The target is an HPt (histidine-containing phosphotransfer) domain-containing protein from Pseudomonadaceae: MTTDLPDIDPSVQNALRELMQDDYRLLVETFLNDALRRLTDLREALLAGRWDAFRQSAHSFRGSCGNMGALALERTCSIAERAGLERDATAAEGALVELELLHARIVPLMRSRLDI

The starting design is a 69-residue minibinder: SGKTFKDLEEALKYFTEAFREYGIKEKDIEKLIEAIKKGNYRKVLLIVDAYGRLDLFLIVISAWIQINQ

Predicted starting complex, target first:
Amino acid sequence: MTTDLPDIDPSVQNALRELMQDDYRLLVETFLNDALRRLTDLREALLAGRWDAFRQSAHSFRGSCGNMGALALERTCSIAERAGLERDATAAEGALVELELLHARIVPLMRSRLDI
Amino acid sequence: SGKTFKDLEEALKYFTEAFREYGIKEKDIEKLIEAIKKGNYRKVLLIVDAYGRLDLFLIVISAWIQINQ
């Protein structure tokens, strides 16, 4: 699965917390909601066979994940992006299923950081 | 991103062009630049999120962290 990369790079999250102060909670919740929107967009694009939309949504989501230190999500976004570029429905479905699992896993991990 | 800036002025020029390239309206770009100058990152986040561009917010934050280290 994605045991090679951590779900969260704590140094990135610590820097974001220090900068955002009272607004760190807003940032985390915004990211988690954005992730849900991206997963919905990716599923819709895949079902419709809209490969450019699939690739672009994966690319944008990859950028957000990288900047939040969501390392496992970021790598899987890269796989999804390549699948969209190659129009590989099997690889795209596999990457999307993994993204959904990783999202479900990171939600409680990120929310637990809000209580620190 | 991996972009480095020597100071805030250089970063603001980059952000202005990036915001425009990604379709943010000029009036909102003006608001974003002013918010960045004032360190009002809540306002930056809310504006870019309304465009669905959280990735742009994170680029701004990464640049701020880099400049202030």

The site is mostly helical. Target residues L16, L19, M20, L26, L27, F31 and M68 provide a hydrophobic surface, accompanied by charged D23, D34, R37 and R38 and polar T30, S60, S64 and N67. The binder meets it with helix 3, helix 4 and the loop between them. All structures here are computer models, and the effects on binding are predicted from them, not measured. Each variant is made from the best design so far.

With L45F, L58R and I59Y, the binder's predicted association with the target seems to deteriorate. In the starting design, binder L45 rests on target L26, L27 and T30, binder L58 lies against target S64, N67 and M68, and binder I59 only grazes target N67. The variant cannot be placed reliably, so its contacts are unknown. Extra bulk at 45 or a charge at 58 could each be responsible.

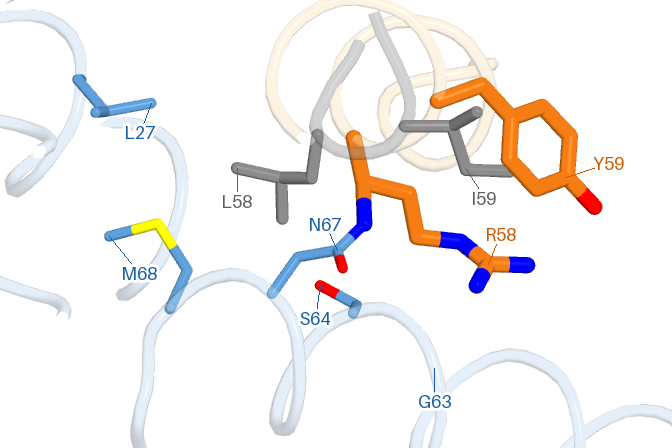
L58R and I59Y near target L27, S64, N67 and M68, with old side chains gray, new ones orange and target residues blue. The close-ups each come from a single predicted structure, whose polar contacts are dashed; the text follows the consensus of the predictions, so the two can differ.

Per the model, binding moves downward after L54A, L58K and S62V. Binder L54 normally covers target T30, F31 and D34, while binder S62 hardly reaches target N67. No dependable pose emerges. Alanine probably gives up much of the packing at 54, and lysine brings a charge toward target M68, but the effects cannot be separated.

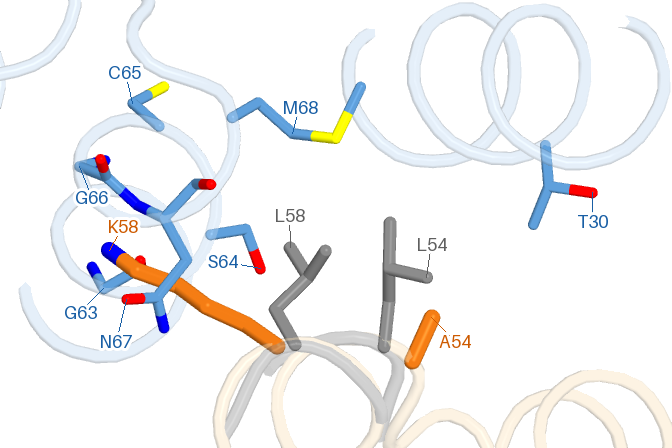
L58K and L54A, laid onto the earlier pose, with target T30, S64, N67 and M68.

Consider G52H and R53D, both in the binder's connecting loop. Predicted affinity is lowered relative to the start. The backbone of binder G52 hydrogen bonds to target R38, whereas binder R53 has no consistent partner. The variant's placement is uncertain. Glycine may allow a turn that histidine makes poorly, and aspartate may be unwelcome in the neighborhood of target D34.

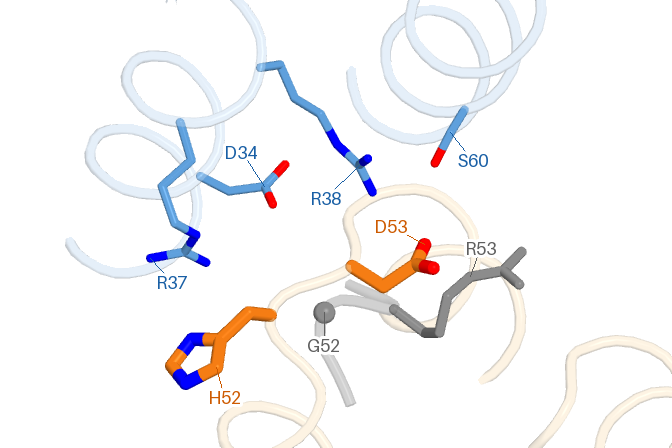
G52H and R53D, overlaid on the earlier pose, with target D34, R37, R38 and S60.

Should R42I be adopted, the target is expected to be held more weakly. Binder R42, on helix 3, lies against target D23 and L26 and forms a salt bridge with D23. Isoleucine is shorter and uncharged, and with it the model finds no convincing arrangement. Since this replacement comes alone, the loss belongs to position 42, most plausibly through the missing charge pair.

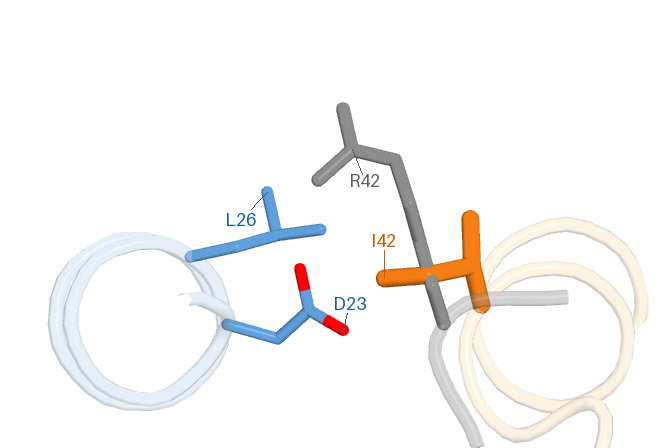
R42I beside target D23 and L26.

Relative to the start, L45E with L58Q makes the computed interaction weaker. Both binder leucines touch hydrophobic side chains, L45 at target L26 and L27, and L58 at target M68. The new contacts cannot be read with confidence, but glutamate and glutamine are costly to take out of water, and these surfaces probably offer little in return.

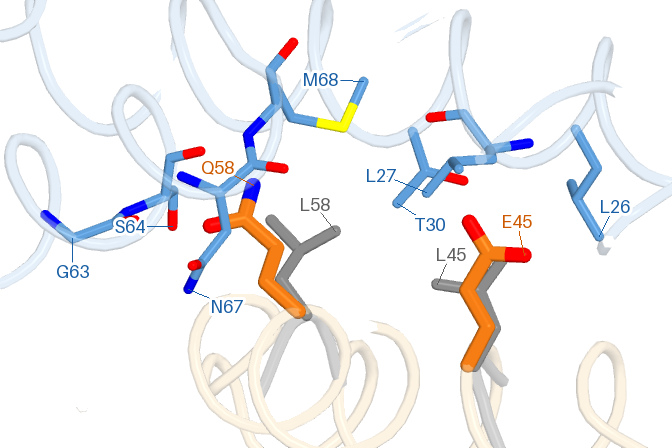
L58Q and L45E, set on the earlier pose, with target L26, L27, T30, S64, N67 and M68.

The S1T, D49M and L58P variant's modelled engagement with the target likely fades. Binder S1 only brushes target N67. Binder D49 rests on target T30 and pairs with target R37, though it also sits near the like charge of target D34. The variant has no trustworthy pose. Methionine cannot keep the salt bridge, and proline at 58 may distort helix 4 as well as remove the leucine's packing.

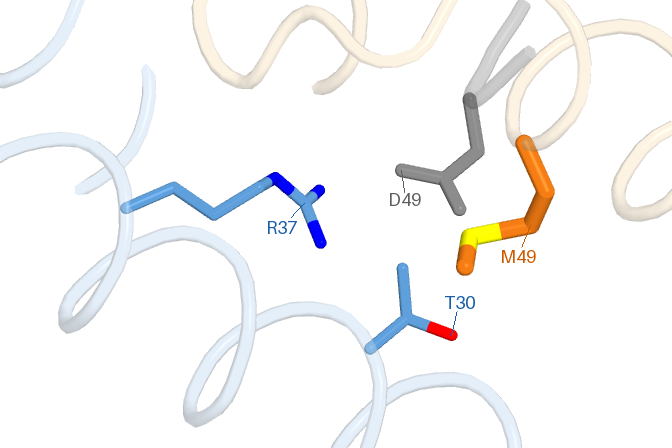
D49M, laid onto the earlier pose, with target T30 and R37.

With I59E and S62Q, the predicted association seems to improve. Where binder S62 scarcely reached target N67, the longer Q62 lies against it and hydrogen bonds to its backbone. Binder position 59 stays at the fringe of that same residue as either isoleucine or glutamate. The contacts point toward Q62, although no variant isolates it. Both helix 4 replacements are carried forward in the new best design so far.

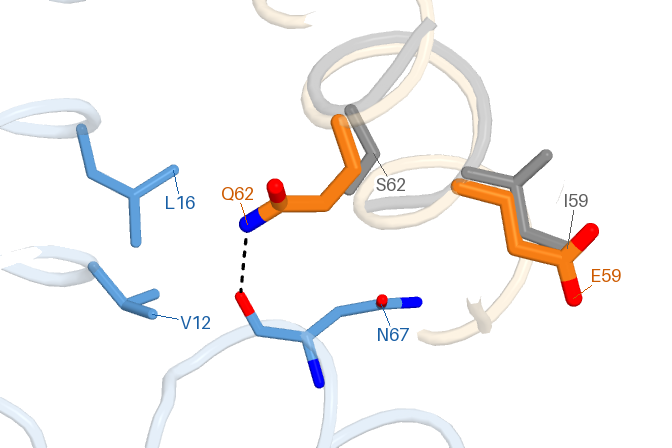
S62Q and I59E with target V12, L16 and N67.

After I61V and I65D, modelled binding moves downward from the best design so far. Both binder isoleucines rest on target L19. Valine keeps that contact, while aspartate nearly loses it. Elsewhere, binder L45 picks up target T30, and binder Q62 trades its bond to the backbone of target N67 for another hydrogen bond to that residue. A short, charged side chain beside target L19 is the likeliest problem.

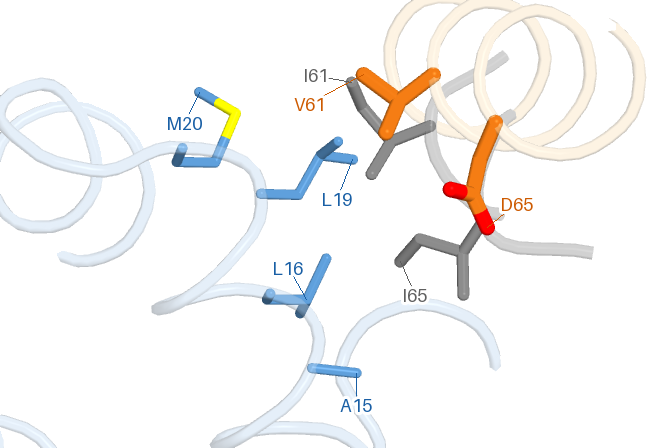
I61V and I65D with target A15, L16, L19 and M20.

Take L45V, L54K and F57L together. Predicted affinity is sharply lowered. In the best design so far, binder L45 covers target L26 and L27, binder L54 covers target T30, F31 and D34, and binder F57 covers target M20 and L27. The model cannot settle on a placement for the variant. Shrinking two of these side chains and charging the third probably removes too much hydrophobic packing at once.

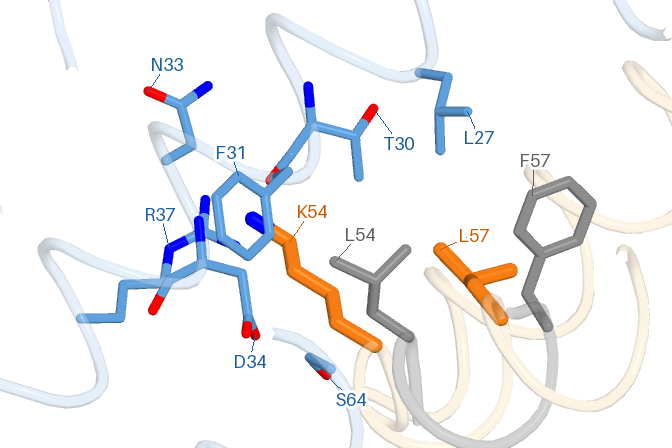
L54K and F57L, overlaid on the earlier pose, with target L27, T30, F31 and D34.

Should L58I be adopted, the target is predicted to be held far more weakly. Binder L58 fits against target S64, N67 and M68, and swapping it for its isomer is enough to leave the pose unresolved. Size and hydrophobicity hardly change, so shape is the likely issue. Isoleucine branches right next to the backbone, where it may crowd the interface without filling the space leucine reaches.

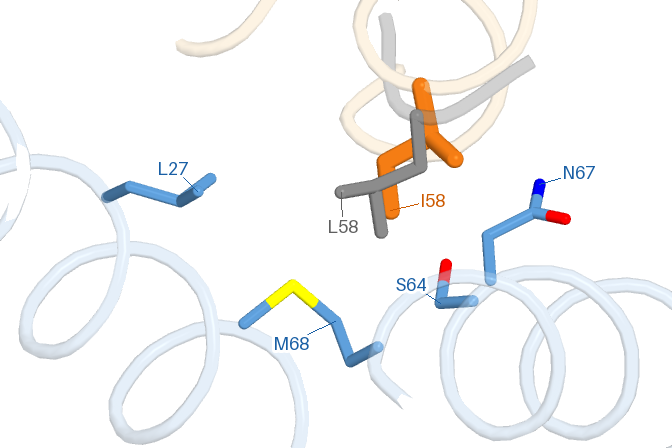
L58I among target L27, S64, N67 and M68.

Relative to the best design so far, L58Y makes the predicted interaction weaker. The tyrosine still contacts target S64, N67 and M68, but its neighbors suffer. Binder D55 loses a hydrogen bond to target S60, and binder Q62 loses both its packing and its hydrogen bond at target N67. The larger ring seems to fit only by shifting helix 4 away from these polar partners.

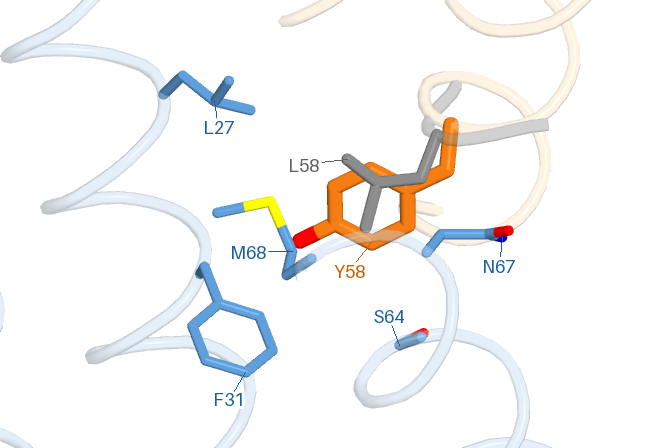
L58Y among target L27, F31, S64, N67 and M68.

The W64V variant's computed engagement with the target likely intensifies, and by a large margin. Binder position 64, on helix 4, touches target L19 as either tryptophan or valine. Binder I65 now also reaches target L16, while binder D49 comes near the like charge of target D34. Removing the bulky indole may let the helix seat better, though these modest contact changes do not fully explain so large a gain. V64 joins E59 and Q62 in the best design so far.

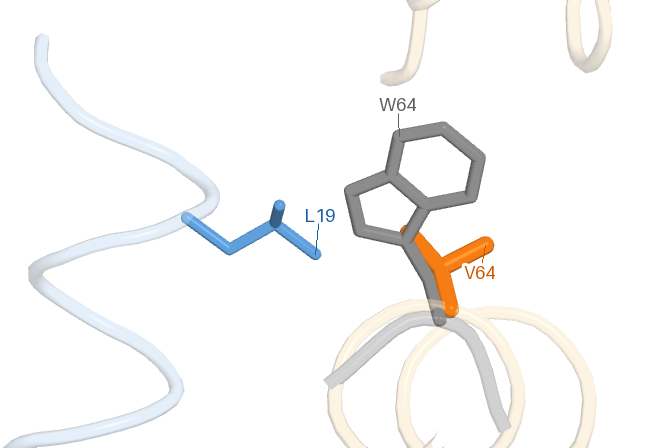
W64V beside target L19.

With F57M and E59K, the modelled association seems to deteriorate. Binder F57 spans target M20 and L27, whereas methionine keeps only M20. Binder K59, like the glutamate before it, merely skims target N67. Binder L45 gains target T30, but the backbone hydrogen bond between binder D55 and target S64 disappears. Losing the ring's reach is a reasonable explanation, although the charge reversal may contribute.

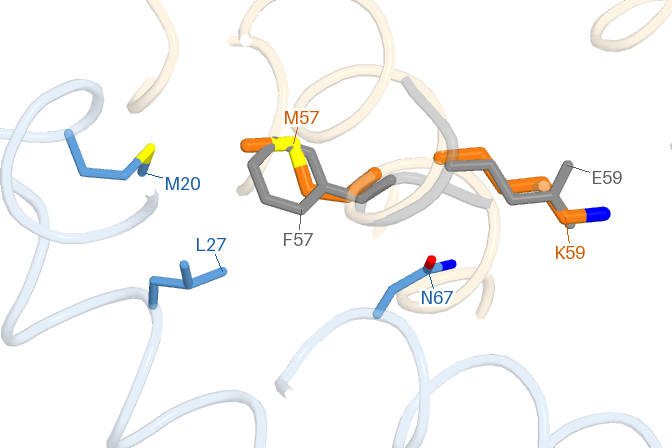
F57M and E59K with target M20, L27 and N67.

Per the model, binding moves steeply downward after L54A and L58P. In the best design so far, binder L54 sits on target T30, F31 and D34, and binder L58 touches target L27 as well as S64, N67 and M68. No credible pose is found for the variant. It presumably suffers from losing two central leucines while taking a proline, which lacks a backbone hydrogen bond donor, into helix 4.

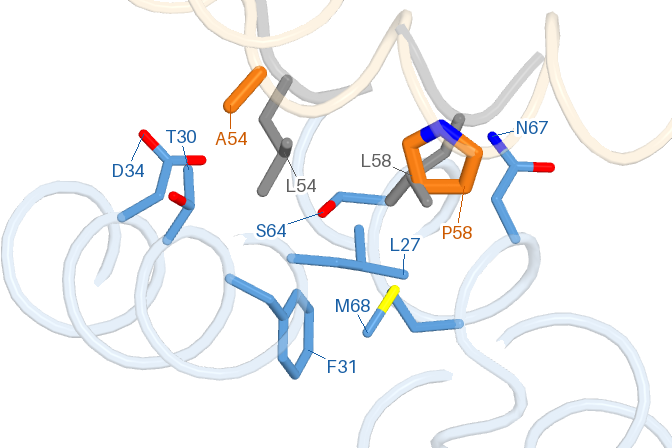
L58P and L54A with target L27, T30, F31, D34, S64, N67 and M68.

Consider Y41L, L58F and I67V. Computed affinity is lowered. Binder position 41, on helix 3, contacts target L19 and M20 with either side chain, and binder position 67 has no lasting contact in either form. Binder F58 keeps target N67 and M68 but loses L27 and S64. Binder D55 gives up its hydrogen bonds to target S60 and S64, and binder Q62 still bonds to target N67 but no longer to its backbone. The resemblance to L58Y suggests that a ring at 58 disturbs the surrounding polar contacts.

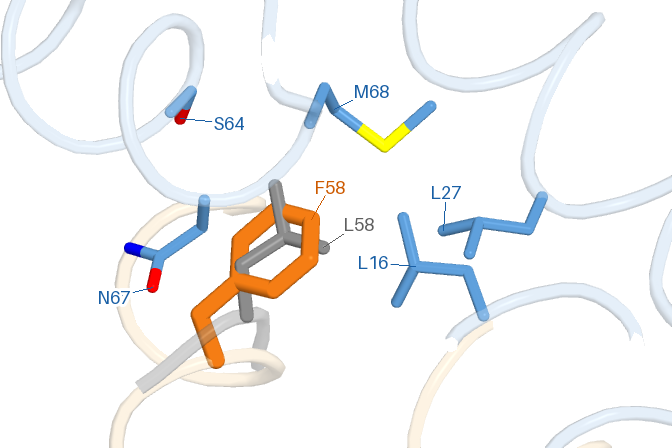
L58F among target L16, L27, S64, N67 and M68.

Should A50S, D55E and I61A be adopted, the target is expected to be held more tightly. Binder E55 keeps the aspartate's hydrogen bonds to target S60 and S64 and, being one carbon longer, adds a salt bridge with target R38, though it no longer packs against target S60. Binder position 50 makes no steady contact before or after. Binder A61 only grazes target L16 and L19, where isoleucine rested on L19, and binder L58 loses target N67. The new salt bridge plausibly outweighs the lost packing, but no replacement is tested alone. All three are kept.

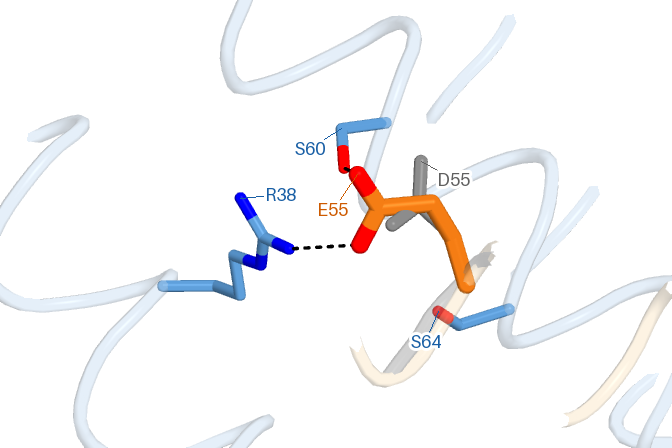
D55E with target R38, S60 and S64.

The best design overall carries A50S, D55E, I59E, I61A, S62Q and W64V, and is predicted to bind far better than the start, with a confidently modelled interface: SGKTFKDLEEALKYFTEAFREYGIKEKDIEKLIEAIKKGNYRKVLLIVDSYGRLELFLEVAQAVIQINQ

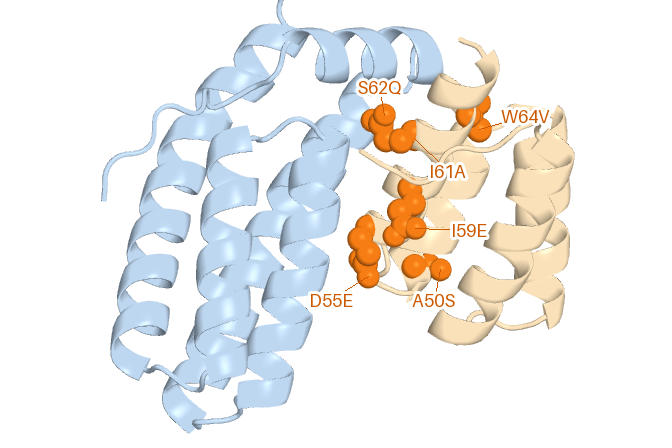
The final complex, with the target pale blue, the binder pale orange and side chains that differ from the start as orange spheres.

For this target, the predictions favor a closely fitted hydrophobic face on binder helices 3 and 4. The clearest preference is leucine at binder position 58, against target L27, S64 and M68, where even isoleucine fares much worse. Around it, the favored design keeps binder L54 on target T30, F31 and D34, binder F57 across target M20 and L27, binder L45 and L46 on target L26, and binder Y41 on target L19 and M20. Beside target L19, compact valine is preferred to tryptophan at binder position 64, with hydrophobic I65 next to it, while alanine is tolerated at 61.

At the edges, the predictions favor polar side chains long enough to reach a partner: binder R42 to target D23, binder E55 to target R38, S60 and S64, and binder Q62 to the backbone of target N67, with the latter two supported only by combined replacements. They disfavor a ring or a branch next to the backbone at binder position 58, and isoleucine in place of binder R42. On the less direct evidence of combined replacements, they also argue against charges at binder positions 45, 54, 58 and 65, proline within helix 4, and altering the binder loop at G52 and R53.